# Reading the interface of a minibinder for an Rrf2 family regulator

The target was an Rrf2 family transcriptional regulator from a Leptospiraceae bacterium: MVSKAFDYALRSMVYMAAHPEENYFGVKELSESIQVSKTYLGKILQDLVRHGYLKSVTGPGGGFGLQKEAKKITMKEVLEVVDGTRLEDNCILGQAECSDKNPCPIHETWKKQRKDLLTLFKKTTIEEASKKSWPQFKTTAKVKK

The starting design was a 70-residue minibinder: SHEFLRYLLLNNPKLLKPLRKLYKAAARHSGGGNPAIRRAVEIDDDDDDAFADFARNNPDAFDFVMRHLG

The two are predicted to dock like this:
């Protein structure tokens, strides 16, 4: 399952990659710029820190930042952190028990097409994804002190 | 909904063809009960712009595909 959390993780990391002049981004700034609740976003970003894709610093001027270069982080790696790696568990028929061991009639065809798309996610980096600015990102001007 | 992911996939030509194939696979199974998925196969195979417009205007169909993708 490709969740809403994956969408939010991509928004955050693409936003960070588009602002290379900043090392750390506060959760409030991110949540406002990408239109995601602060509490929910914090949980997603902590998972990415735990897996080594983001770094965090507490205290004034702290926040989250990319731990690796955006060109070295793929969309598939982000998906695996956020939604896991249970690719064989999702059935197009909506049956929780459809799997490689108990396949539905279209299981193998769907598995093939899914694999082809996920292979392209493996080849698409956060840097590449950041090259097209999403119009719905809100530009929050930093208030001069 | 997956608004940012939909934007990324529909604005990347390399991803449009695989995405359409996923829609067609879902539709061969009666769209998994999703009427918008069944309508997607009526779009001309050579008209990527029409498919992209359809997917933009039918976020429920996109979300259905994403729910079964990962």
């Amino acid at each position: 399952m490709v969740s809403k959390a994956f969408d939010y993780a991509l928004r955050s990391m693409v936003y960070m990659a588009a602002h290379p002049e900043e090392n750390y981004f506060g959760v409030k700034e991110l949540s406002e710029s990408i239109q995601v609740s602060k509490t929910y976003l914090g949980k997603i970003l902590q998972d990415l820190v735990r897996h080594g894709y983001l770094k965090s610093v507490t205290g004034p001027g702290g926040g989250f930042g990319l731990q690796k270069e955006a060109k070295k982080i793929t969309m598939k790696e982000v998906l695996e952190v956020v939604d896991g790696t249970r690719l064989e568990d999702n059935c197009i028929l909506g049956q929780a028990e459809c799997s490689d061991k108990n396949p539905c009639p279209i299981h193998e065809t769907w598995k093939k097409q899914r694999k082809d798309l996920l292979t392209l996610f493996k080849k698409t980096t956060i840097e590449e994804a950041s090259k097209k600015s999403w119009p719905q990102f809100k530009t929050t001007a930093k208030v001069k002190k | 909904s997956h608004e940012f992911l939909r934007y990324l996939l529909l604005n990347n030509p390399k991803l449009l063809k695989p995405l359409r194939k996923l829609y067609k696979a879902a539709a061969r199974h009666s769209g998994g009960g999703n009427p918008a998925i069944r309508r997607a196969v009526e779009i001309d195979d050579d008209d990527d712009d029409a498919f992209a417009d359809f997917a933009r205007n039918n976020p429920d169909a996109f979300d259905f595909v994403m729910r079964h993708l990962g």

The site was largely helical. Binder helix 1 lay between the target's N-terminal helix (F6 to V14) and its loop from K132 to F137. Binder helix 2 ran along the target helix carrying W110, Q113, L117 and L120, while binder helix 5 and the tail reached target M1, V2 and I92. Below, residues belong to the binder unless marked as the target's.

Every structure and binding outcome here was predicted, and none was measured.

## Helix 2 and the flanking contacts

The first design carried K21P, which was predicted to destabilize the complex. K21 had rested against target Q113, and the variant could not be placed reliably. Proline lacks a backbone NH and may have strained a helix that already had P18 one turn earlier. The starting design remained the current lead.

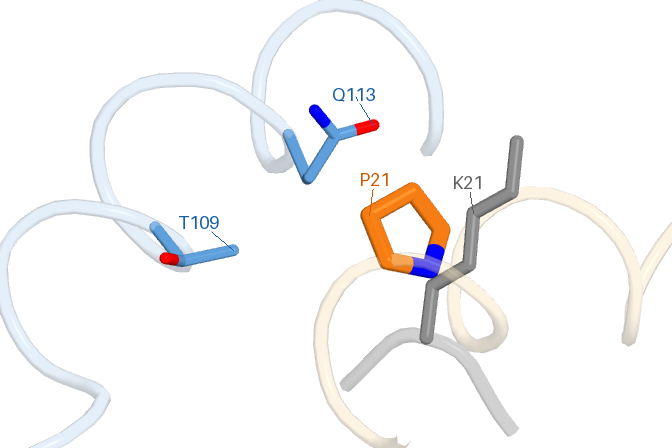
K21P is shown near target T109 and Q113, with the old side chain gray, the new one orange and target residues blue. In every panel, a dashed line is a polar contact in that particular model; only those that persist from model to model count as bonds in the text.

L8A with L22K made binding far less likely, by the model, and both were dropped. L8 had touched target A129, and L22 had lain against target W110 and Q113. No dependable arrangement emerged for the variant. Alanine removes nonpolar surface and lysine brings a charge to a leucine's seat, so either could have been responsible.

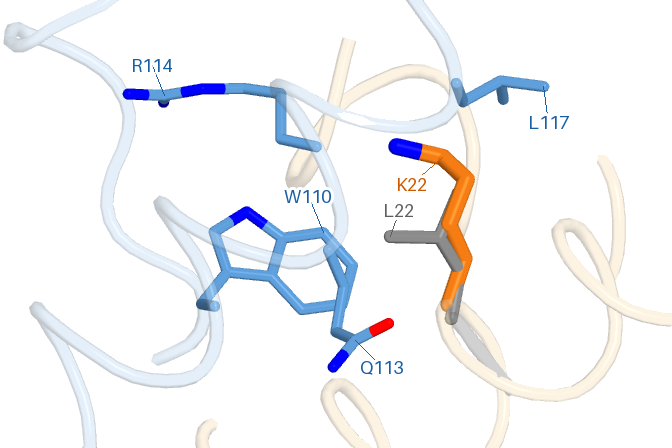
L22K is overlaid on the earlier pose, beside target W110, Q113, R114 and L117.

V65I left the predicted stability about the same and was not kept. The extra carbon in helix 5 turned a glancing contact with target W110 into a fuller one, while the E3 backbone lost its hydrogen bond to target D7. The two effects may have offset each other.

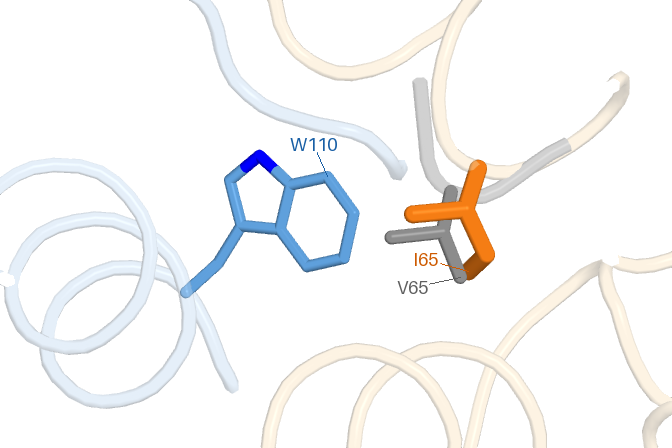
V65I is shown beside target W110.

Combining Y7H, H68Q and G70N was predicted to destabilize the complex, so the current lead stood. Y7 had lain along target S133, W134 and P135, hydrogen bonding to the serine's backbone. H68 had met target I92 and W110, and G70 had shared a backbone hydrogen bond with target M1. The variant's placement was uncertain, and no single change could be blamed.

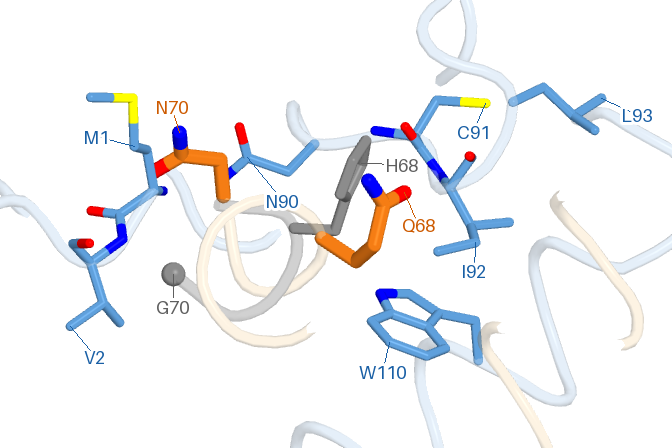
G70N and H68Q are overlaid on the earlier pose, near target M1, V2, I92 and W110.

The design with S1V and P18L was far less likely to bind, by the model, and was set aside. S1 had only grazed target K4, as P18 had target L120. Those faint contacts did not explain so large a loss, and the variant gave no trustworthy structure to inspect.

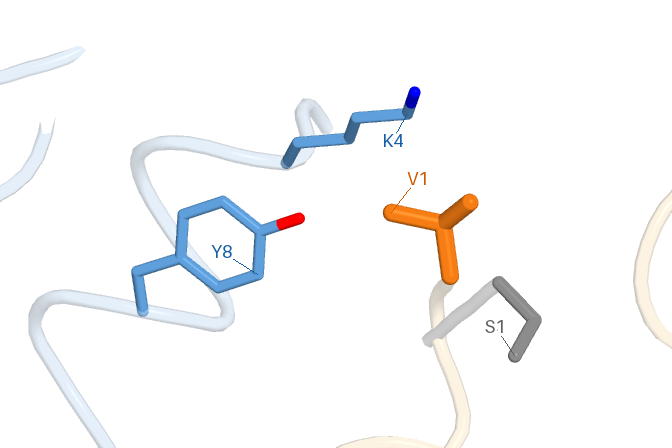
S1V is shown with target K4 and Y8.

N12D together with A26I was predicted to stabilize the complex, and this design became the current lead. In the loop after helix 1, N12 had lacked a steady partner, whereas D12 met target K132, whose charge complements it. In helix 2, isoleucine settled against target I92 and W110, which alanine had scarcely reached. Charge pairing, fuller hydrophobic contact or both could have helped.

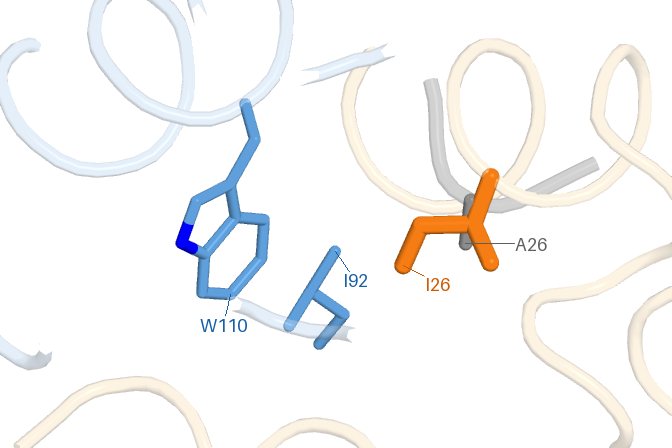
A26I is shown with target I92 and W110.

## Helix 1 and the C-terminal end

Y7Q plus K21R lowered the modelled likelihood of binding, and neither was retained. Y7 had spanned target K132 through P135. Glutamine contacted only target W134, forming a hydrogen bond there in place of the one to the target S133 backbone. R21 met target Q113 just as lysine had, so the lost ring was the likelier cause, though it was not tested alone.

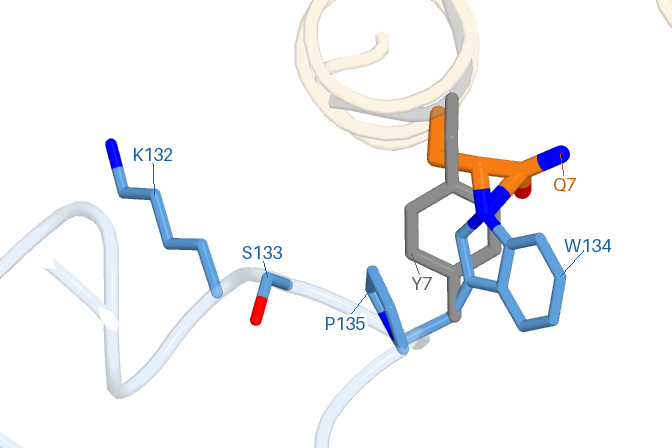
Y7Q is shown along target K132, S133, W134 and P135.

Next came L5D and I26Y, predicted to destabilize the complex severely and therefore discarded. L5 had leaned on target F6 while its backbone bonded to target D7, and I26 had adjoined target I92 and W110. The new contacts could not be established. Aspartate plausibly suited neither the aromatic nor the acidic neighbour, and tyrosine may have been too bulky.

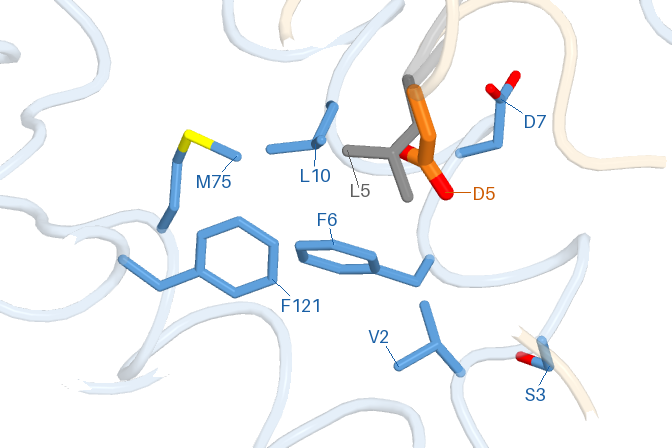
L5D is overlaid on the earlier pose, among target F6, D7, L10, M75 and F121.

With P18Y, L19F and G70E, binding became far less likely, by the model, and the current lead held. P18 had contacted target L117 and L120, L19 had brushed target L117, and the G70 backbone had bonded to target M1. The new rings might have crowded helix 2, but with no reliable placement their effect could not be separated from that of the added charge.

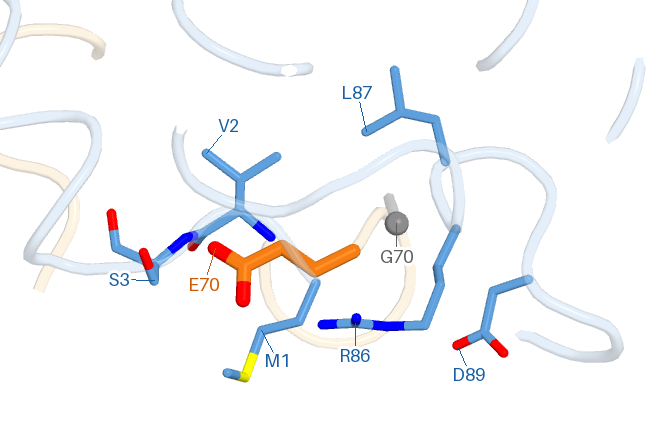
G70E is overlaid on the earlier pose, near target M1, V2, R86 and D89.

Y7L and L69T were predicted to destabilize the complex and were not carried forward. The binder shifted on the target. L7 touched target W134 and F137 but lacked the tyrosine's hydrogen bond, while T69 met only target M1, where leucine had reached target V2, R114 and L117. Either smaller side chain could have loosened the fit.

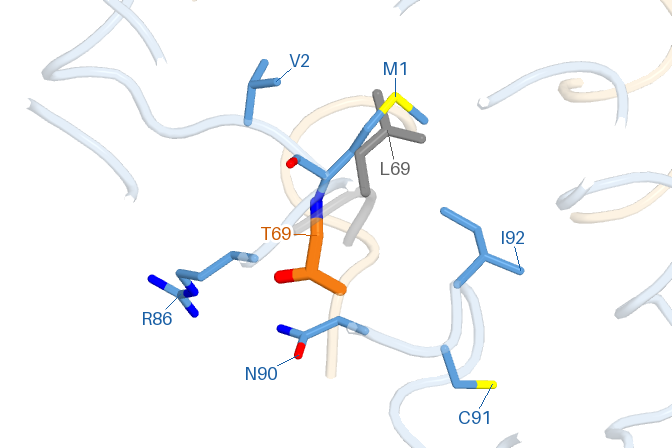
L69T is shown near target M1, V2, R86 and I92, with the old binder overlaid on the new pose.

A design combining H29R, M66L and H68F was rejected as far less likely to bind, by the model. H29 had sat against target P105 and I106, M66 against target V2 with a backbone hydrogen bond, and H68 against target I92 and W110. No convincing arrangement was found, leaving open whether charge, branching or bulk was at fault.

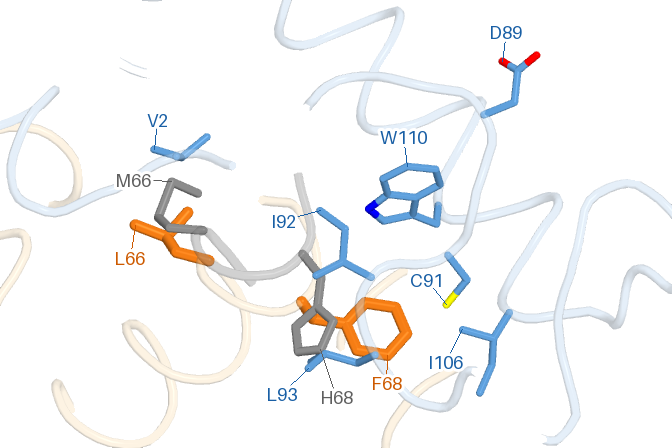
H68F and M66L are shown with target V2, I92, L93, I106 and W110.

## The chain ends and the W110 face

H2M with G70N was predicted to stabilize the complex, and both entered the current lead. M2 gave up histidine's hydrogen bonds to the backbone of target V2 and S3, but still touched both and extended to target K4 and D7. N70 kept the backbone bond to target M1, nestled against target M1 and L79, and hydrogen bonded to the target G84 backbone. L69 also gained contact with target F121. Broader contact at either end may account for the gain.

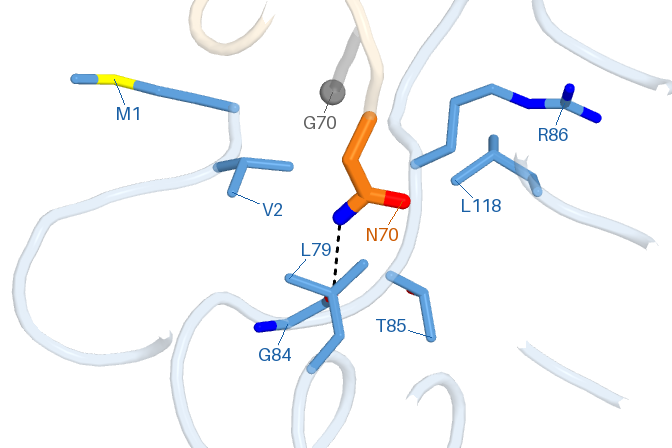
G70N is shown among target M1, L79, G84, T85 and R86.

For L22N and H68M, the prediction was a strongly destabilized complex, and neither was kept. N22 still met target Q113 but lost target W110, and M68 only skimmed target I92, which histidine had contacted fully. The backbone bond from M66 to target V2 also disappeared. Like L22K, this suggested a need for a hydrophobic residue at position 22, although both came with another change.

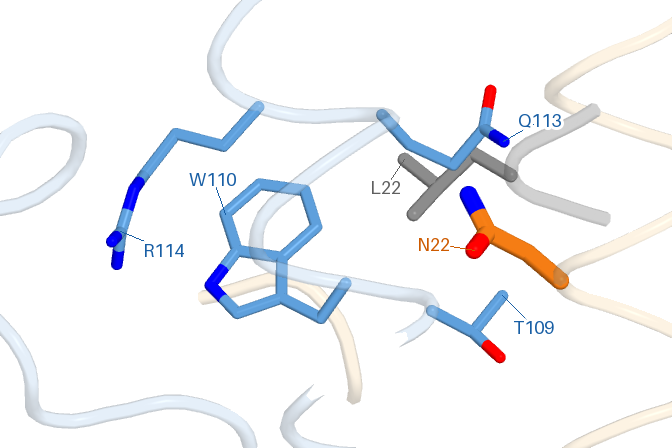
L22N is shown with target T109, W110, Q113 and R114.

P18A alone made binding more likely, by the model, and gave the new current lead. Alanine retained target L117 but lost target L120, and H29 lost target P105, so the contacts did not explain the gain. A small residue that favors helices may have made helix 2 more regular without the bulk of leucine or tyrosine.

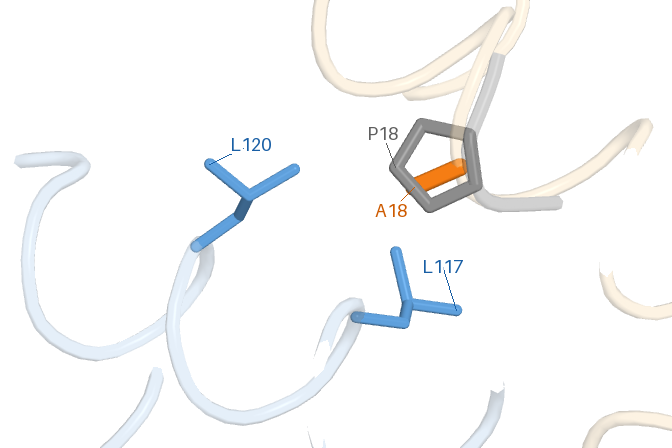
P18A is shown beside target L117 and L120.

## Along helices 1 and 2

Y7F paired with K21P made little difference to predicted stability, so the current lead was unchanged. F7 covered target K132 through P135 without the hydrogen bond, suggesting that the ring mattered more than the hydroxyl. P21 still touched target Q113, and L22 gained target L117. K21P had hurt the starting design; perhaps the removal of P18, or the other intervening changes, made it tolerable here.

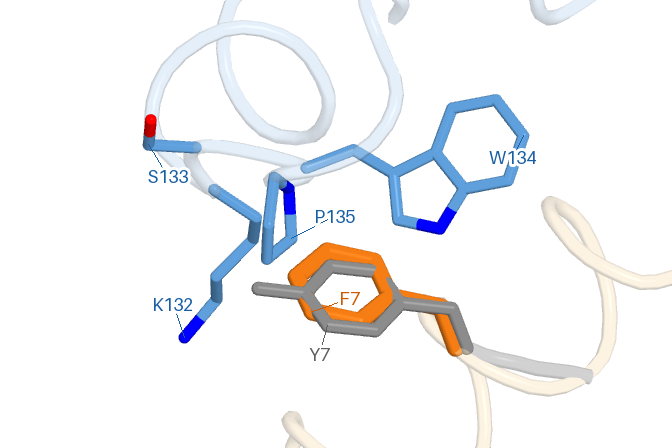
Y7F is shown along target K132, S133, W134 and P135.

The model made binding far less likely with L5F and L19M, and the pair was dropped. L5 had touched target F6 and D7, whereas F5 reached target V2, F6, M75 and F121 and kept its backbone hydrogen bond. However, E3 lost its bond to target D7, Y7 left target K132 and S133, and M19 lost leucine's faint contact with target L117. The larger ring may have nudged helix 1 out of place, though L19M could also have contributed.

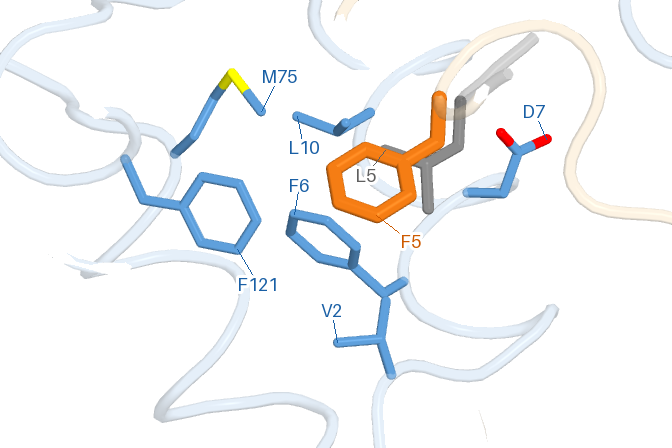
L5F is shown among target V2, F6, D7, L10, M75 and F121.

L15M, A25T and H68Q were together predicted to stabilize the complex, and all joined the current lead. M15 kept target L120 and F121 and added target T124. Where A25 had made only marginal contact, T25 met target W110 and hydrogen bonded to target Q113. Q68 exchanged target I92 for target W110, while L69 lost target L118 and F121. A closer fit along helix 2 was a plausible reason, but no change was isolated.

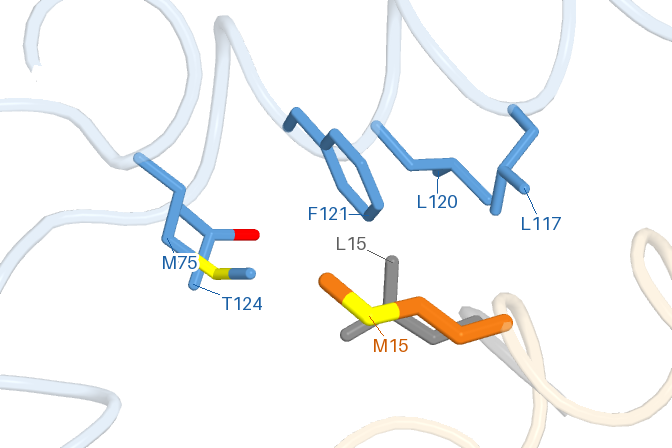
L15M is shown with target M75, L117, L120, F121 and T124.

F4V on its own was predicted to destabilize the complex and was not adopted. Valine preserved the backbone bond to target D7 and contact with target R11 and F137, but no longer reached target L10, V14 or W134. Y7 also lost its hydrogen bond to target S133. Valine was probably too short to fill the space between the target's helix and loop.

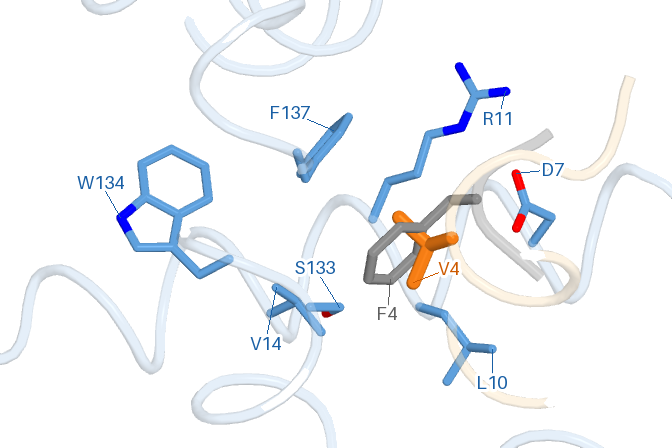
F4V is shown among target D7, L10, R11, V14, W134 and F137.

## What this target wants from a binder

The best design carried H2M, N12D, L15M, P18A, A25T, A26I, H68Q and G70N. By the model, it was far more likely to bind than the start, and its interface was predicted with confidence.

Its sequence was: SMEFLRYLLLNDPKMLKALRKLYKTIARHSGGGNPAIRRAVEIDDDDDDAFADFARNNPDAFDFVMRQLN

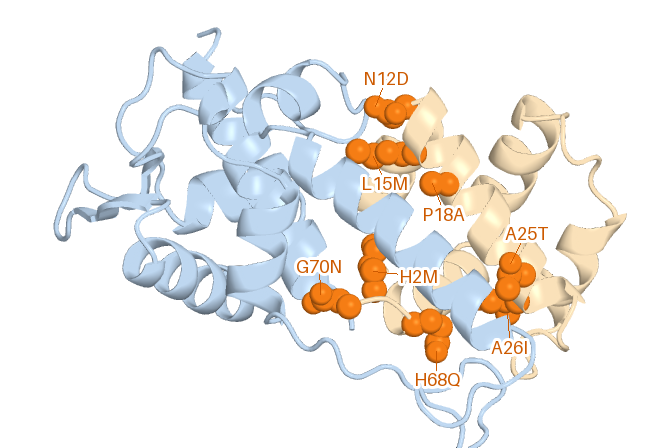
The whole final complex is shown with the target pale blue, the binder pale orange and side chains that differ from the start as orange spheres.

On helix 1, the predictions favored phenylalanine at position 4, bridging target L10, V14 and W134, and tyrosine or phenylalanine at 7 along the target's K132 to P135 loop. They also favored leucine at 5, with the backbone of residues 3 to 5 hydrogen bonded to target D7.

On helix 2, they favored hydrophobic side chains at 15, 22 and 26, facing target F121, W110 and I92, with alanine at 18 and threonine at 25 beside target Q113. Near the chain ends, the preferred set was M2, Q68, L69 and N70, with backbone hydrogen bonds from the C-terminal end to target M1 and V2. Of these preferences, only those at 4 and 18 rested on single changes.

The predictions argued against shrinking F4 and, less directly, against losing the six-membered ring at 7, charge or extra bulk at 5, polar residues at 22 and large ones at 18. Proline in helix 2 was at best tolerated. Extra contacts at one position were a poor guide to predicted binding when established contacts elsewhere were lost.